# Changing a minibinder against 3-oxoacyl-ACP reductase

The target is 3-oxoacyl-ACP reductase from Alphaproteobacteria.

Target sequence: MIGLTRTLAREFGPDRIRVNAIAPGWVLTERQKKLWVTPESLAAHLSRQCLPDPIEPADMAGAVLFLASAASRMMTSQTLILDGGYISS

Starting binder: QPWHILVVPFAKGAKKAAEKIKRRLVAKGWQPLEYLDRPDGTRVAVFVVVPKPPPEPELTDDIAEFRRQLIAQLKAL

A model of the two together, with the target as the first chain:
């Protein structure tokens, strides 16, 4: 995945086309909310995130807009990790 | 998450390059993209990229819901 982002960014950079990726952490869908019947499994995952809230699909939108905008004009070949600060250790 | 989001903004008229990127992703077996027109005159190709092999049916439904909600939020903004 990261290699694909870099390859595309290199190939299309001469056309002034930027290519960046977002690597989400655990994104909680409505289906997963219904399937996760134990507060314990959710709490275990959230205890490893720096931010206390579960990630939702809409939380990716701000990063997409940033990467689409002139605010990121010199960003290409990059992967932004949006995982609430998840620390696996 | 087994999926990533690729964000490829381009000016109108860069459609040929966007199609080349789409062909590369499809040739690798990745899921198709959505195109979004932004008010500032840019077009953004947004891909939800999933590794091979195809995921379990439950994960496929989650990916579809994720794409739908993300695209709806992007259109609302």
């Amino acid at each position: 995945m990261i290699g694909l982002t870099r390859t595309l960014a290199r190939e299309f950079g001469p056309d002034r086309i930027r290519v960046n990726a977002i690597a989400p952490g655990w994104v909680l869908t409505e289906r997963q909310k219904k399937l996760w019947v134990t507060p314990e499994s959710l709490a275990a995952h959230l205890s490893r995130q720096c931010l206390p809230d579960p990630i939702e699909p809409a939380d990716m939108a701000g990063a997409v807009l940033f990467l689409a905008s002139a605010a990121s004009r010199m960003m290409t070949s990059q992967t932004l990790i949006l995982d609430g600060g998840y620390i696996s250790s | 998450q087994p999926w990533h989001i690729l964000v490829v903004p381009f000016a109108k008229g860069a459609k040929k390059a966007a199609e080349k990127i789409k062909r590369r992703l499809v040739a690798k077996g990745w899921q198709p993209l959505e195109y979004l027109d932004r008010p500032d005159g840019t077009r953004v190709a947004v891909f939800v990229v999933v590794p091979k092999p195809p995921p379990e049916p439950e994960l496929t439904d989650d990916i579809a819901e994720f794409r739908r909600q993300l695209i709806a939020q992007l259109k609302a903004l």

Every structure and effect described here is computed, not measured.

## Round 1: L6E

L6, in the binder's first strand, packs against target V19 and A21. What does L6E do to the interaction?

Prediction: It loosens the interaction. Glutamate gives up both contacts and instead touches and hydrogen-bonds to target T5. That bond probably cannot repay the cost of putting a charge beside nonpolar side chains. The starting design remains the running best.

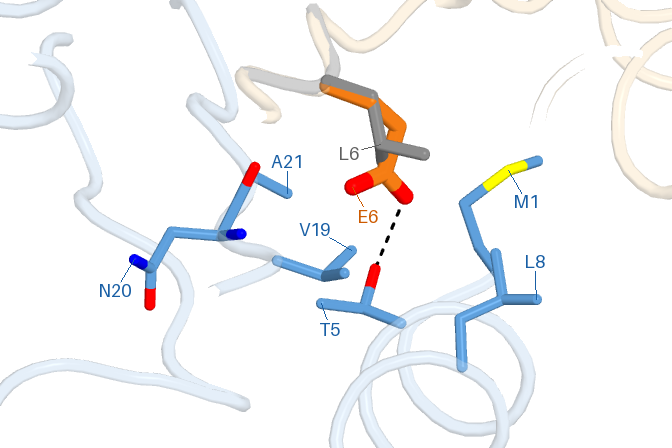
L6E near target T5, V19 and A21, with the old side chain gray, the new one orange and target residues blue. Only one of the repeated predictions is pictured each time, with dashes for its possible hydrogen bonds; only those that persist from model to model count as bonds in the text.

## Round 2: R24H

R24, in the binder's first helix, rests on target L8 and forms a salt bridge with target E11. Does R24H raise, lower or preserve binding?

Prediction: It preserves binding. Histidine keeps the L8 contact, while binder K20 takes over the bridge to E11, which may offset the loss. R24 stays.

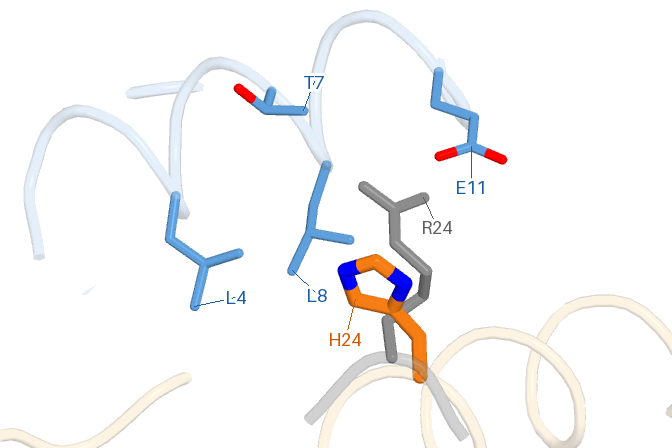
R24H with target L4, T7, L8 and E11.

## Round 3: W30Q

The binder's loop residue W30 lies against target M1. How does W30Q alter the interaction?

Prediction: The interaction is essentially unaltered. Glutamine finds no lasting partner, suggesting that the ring's contact with M1 adds little in this design. The change is not kept.

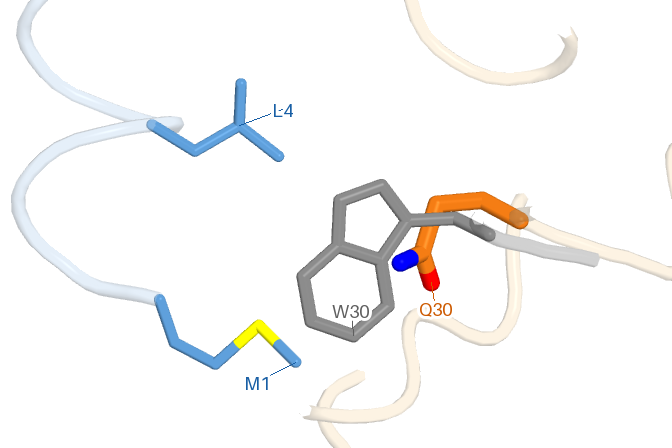
W30Q with target M1 and L4.

## Round 4: V49R

V49, in the binder's third strand, also touches target M1. What does V49R do to the interaction?

Prediction: It tightens the interaction, and V49R joins the running best. Arginine makes no consistent target contact itself. However, binder A17, I21 and L25 gain contacts with target D15, I17 and L8, respectively, while some contacts with target V19 and V27 disappear. The benefit may come indirectly, from better seating of the first helix.

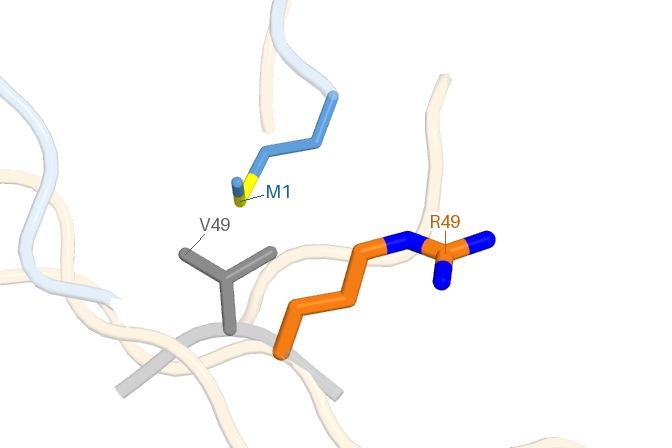
V49R with target M1.

## Round 5: L74N

L74, near the end of the binder's second helix, sits against target L65. Does L74N raise, lower or preserve binding?

Prediction: It raises binding, so L74N is carried forward alongside V49R. The smaller, polar asparagine still touches L65, and binder Q1 loses its contact with target P24. These contacts do not explain the gain.

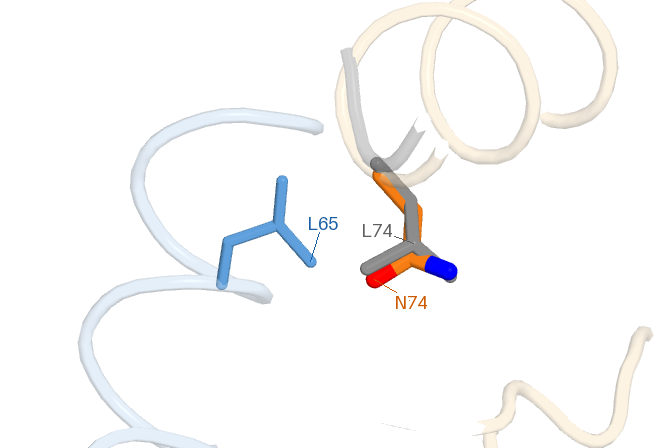
L74N with target L65.

## Round 6: A14K

A14, in a binder loop, touches target I17. How does A14K alter the interaction?

Prediction: It leaves the interaction much as it was. Lysine trades I17 for packing and a salt bridge with target D15. The charges suit each other, but an exposed ion pair competes with water and may only replace what was lost. A14 stays.

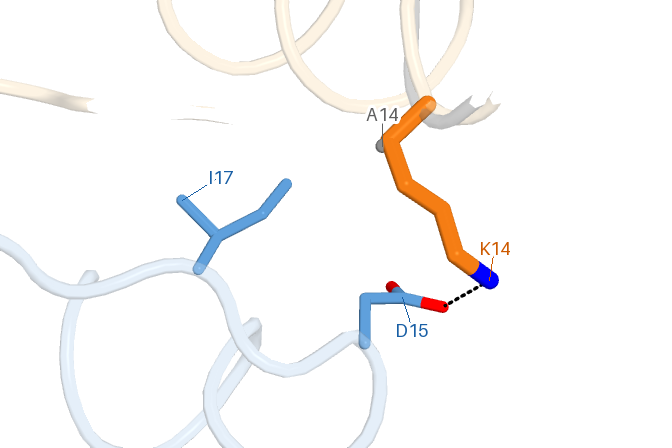
A14K with target D15 and I17.

## Round 7: L6V

In the running best, binder L6 only grazes target T5, V19, N20 and A21. What does L6V do to the interaction?

Prediction: Nothing notable; the interaction holds. Valine packs against A21, and binder H4 picks up target P24. Taken with round 1, this suggests that the position tolerates a smaller nonpolar residue more readily than a negative charge. L6 is retained.

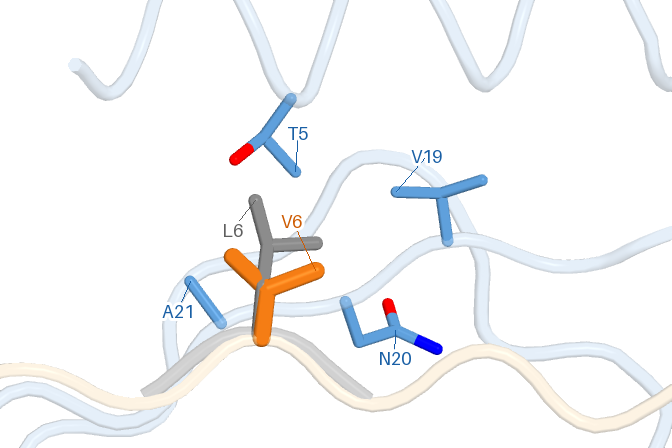
L6V with target T5, V19, N20 and A21.

## Round 8: E65A

E65, in the binder's second helix, contacts target T29, E30 and P57. It hydrogen-bonds to the backbone of E30 but also lies near that residue's negative charge. Does E65A raise, lower or preserve binding?

Prediction: It preserves binding. Alanine keeps only the contact with target P57. Relief from charge repulsion may balance the lost hydrogen bond and packing. The running best keeps E65.

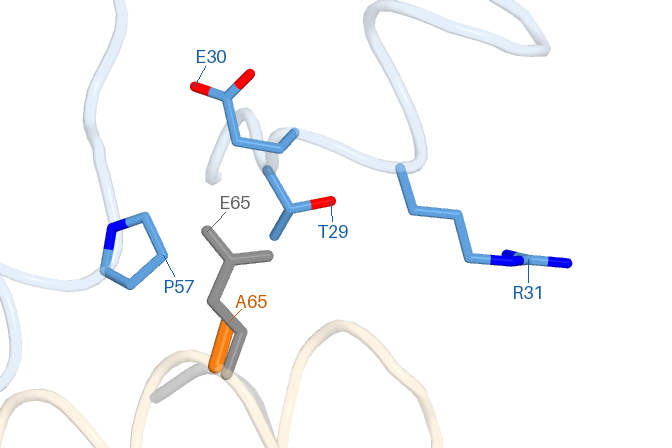
E65A with target T29, E30, R31 and P57.

## Round 9: H4N

H4, in the binder's first strand, rests on target A23. How does H4N alter the interaction?

Prediction: The interaction is about the same. Asparagine touches target M1 instead, so one modest contact seems to substitute for another. H4 stays.

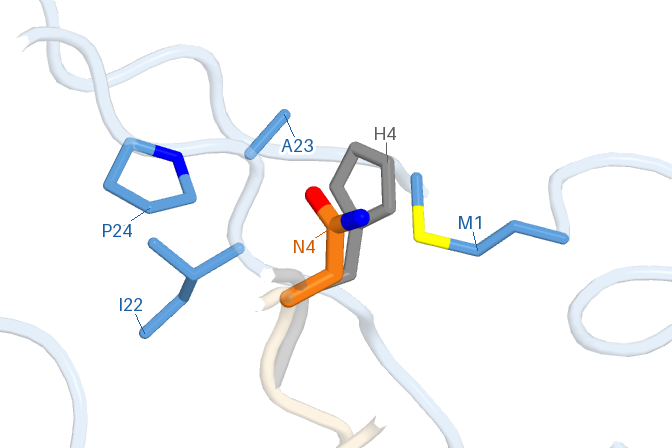
H4N with target M1, I22, A23 and P24.

## Round 10: W30Q

With V49R and L74N in place, binder W30 just brushes target L4. What does W30Q do to the interaction in this setting?

Prediction: It loosens the interaction and is dropped. Glutamine only skims target M1 and L4, and binder I5 loses its packing against target I22. Tryptophan may help position the first strand in this design, although the same change was neutral in round 3. A change's effect can depend on the surrounding sequence.

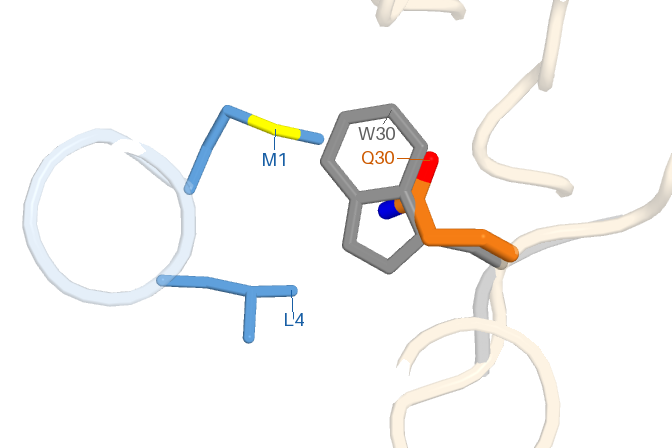
W30Q with target M1 and L4.

## Round 11: R38V

R38, in the binder's second strand, lies against target A68. Does R38V raise, lower or preserve binding?

Prediction: It preserves binding. The shorter valine hardly reaches A68, while binder Q1 regains target P24. Arginine has no salt bridge with the target to lose, which may explain the tolerance. The change is not adopted.

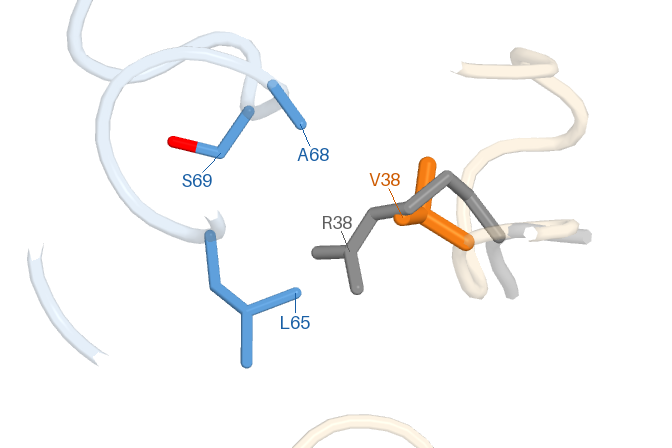
R38V with target L65, A68 and S69.

## Round 12: I21T

I21, in the binder's first helix, packs against target F12 and I17. How does I21T alter the interaction?

Prediction: The interaction is diminished. Threonine keeps F12 but loses I17. Being smaller and more polar, it probably covers this hydrophobic patch less well, and it is also less favorable in a helix. I21 stays.

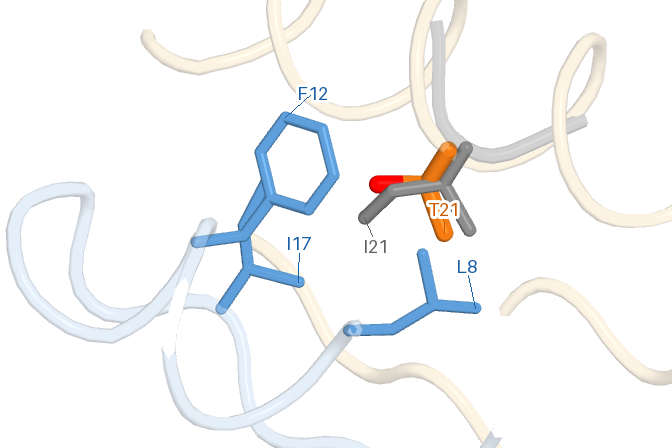
I21T with target L8, F12 and I17.

## Round 13: H4T

Binder H4 still rests on target A23. What does H4T do to the interaction?

Prediction: Little happens; the interaction holds. Like asparagine, threonine exchanges A23 for target M1, again suggesting that the histidine ring is dispensable. The running best is unchanged.

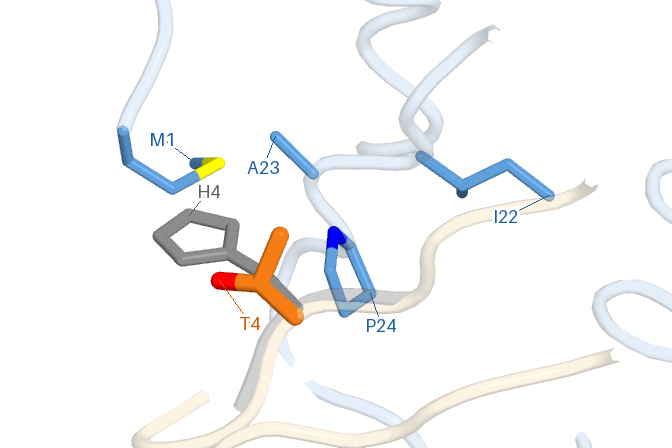
H4T with target M1, I22, A23 and P24.

## Round 14: P57H

The binder's own P57, early in its second helix, has no persistent contact with the target. Does P57H raise, lower or preserve binding?

Prediction: It raises binding, and P57H joins the running best. Histidine has no persistent contact either. Elsewhere, binder W3 gains target P24, binder Q1 leaves target W26, and binder D62 loses its packing and hydrogen bond with target T29. Removing proline's backbone constraint may let the helix settle differently, but the contacts offer no clear explanation.

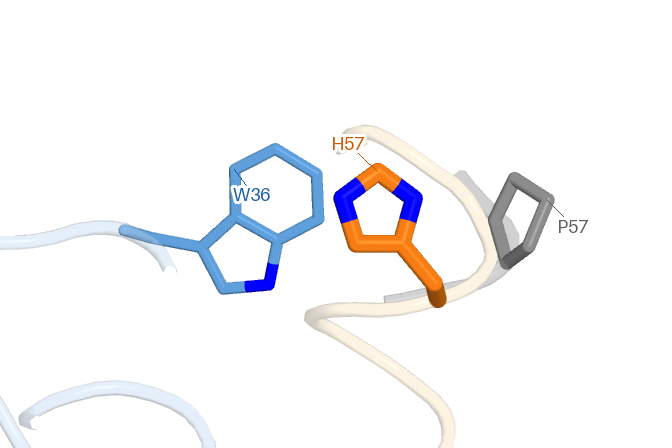
P57H with target W36.

## Round 15: H4T

With P57H in place, binder H4 touches both target M1 and A23. How does H4T alter the interaction now?

Prediction: It leaves the interaction essentially unaltered. Threonine makes only glancing contact with target A21, I22 and P24. Binder D61 gains packing and a hydrogen bond with target T29, perhaps compensating. H4 is retained.

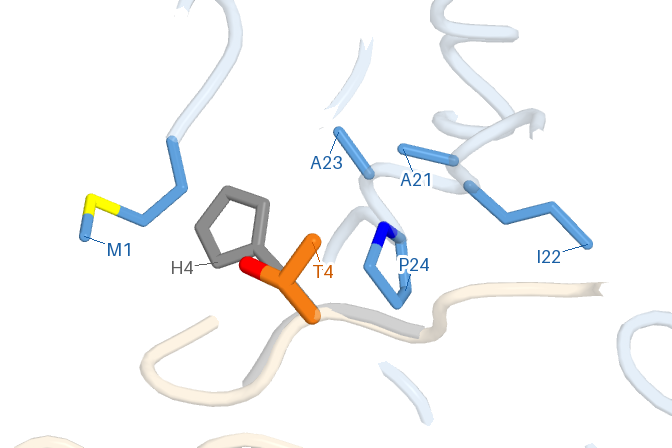
H4T with target M1, A21, I22, A23 and P24.

## Round 16: P9A

P9, in the binder's first strand, contacts target R18 and A68. What does P9A do to the interaction?

Prediction: Nothing notable; the interaction holds. Alanine loses A68 but keeps R18 and forms a backbone hydrogen bond with it, plausibly using the amide hydrogen that proline lacks. Binder W30 also gains target L4. Gains and losses appear to cancel, and P9 stays.

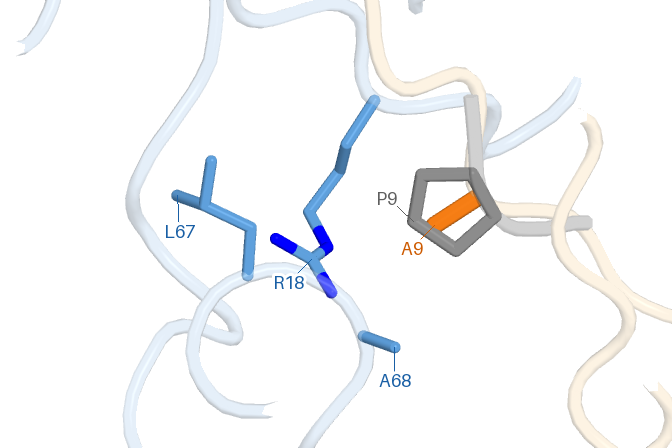
P9A with target R18, L67 and A68.

## What this target wants from a binder

The best design overall carries V49R, L74N and P57H. It is predicted to bind far better than the starting design, with a confidently modelled interface.

Final binder: QPWHILVVPFAKGAKKAAEKIKRRLVAKGWQPLEYLDRPDGTRVAVFVRVPKPPPEHELTDDIAEFRRQLIAQNKAL

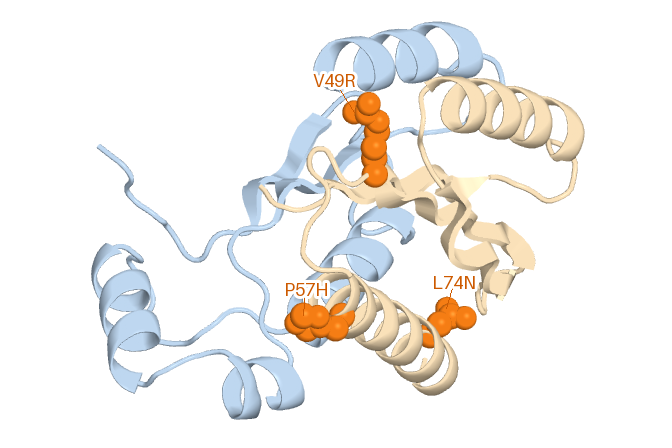
The whole final complex, with the target pale blue, the binder pale orange and side chains that differ from the start as orange spheres.

The predictions favor a binder strand paired with the target's strand and flanked by hydrophobic helix faces. Binder I5 and V7 form backbone hydrogen bonds with target I22 and N20, while their nonpolar side chains together cover target I22, M60, V64 and L67. In the second helix, binder F66 and L70 cover target M60, A61, V64 and L65. These four binder positions were never changed, so their importance is inferred from structure alone.

In the first helix, the predictions favor a sizable hydrophobic residue at binder position 21, against target F12 and I17. Binder L25 extends this packing to target L4 and L8. Binder position 6 suits leucine or valine, and tryptophan is the safer choice at 30. The changes to avoid are L6E, I21T and, with V49R and L74N present, W30Q.

Binder positions 4, 9, 14, 24, 38 and 65 tolerate the replacements tried, and a new salt bridge or hydrogen bond does not guarantee a predicted gain. The favored R49, H57 and N74 add no new target partners of their own, so a change is best judged by its modelled effect on the whole interface.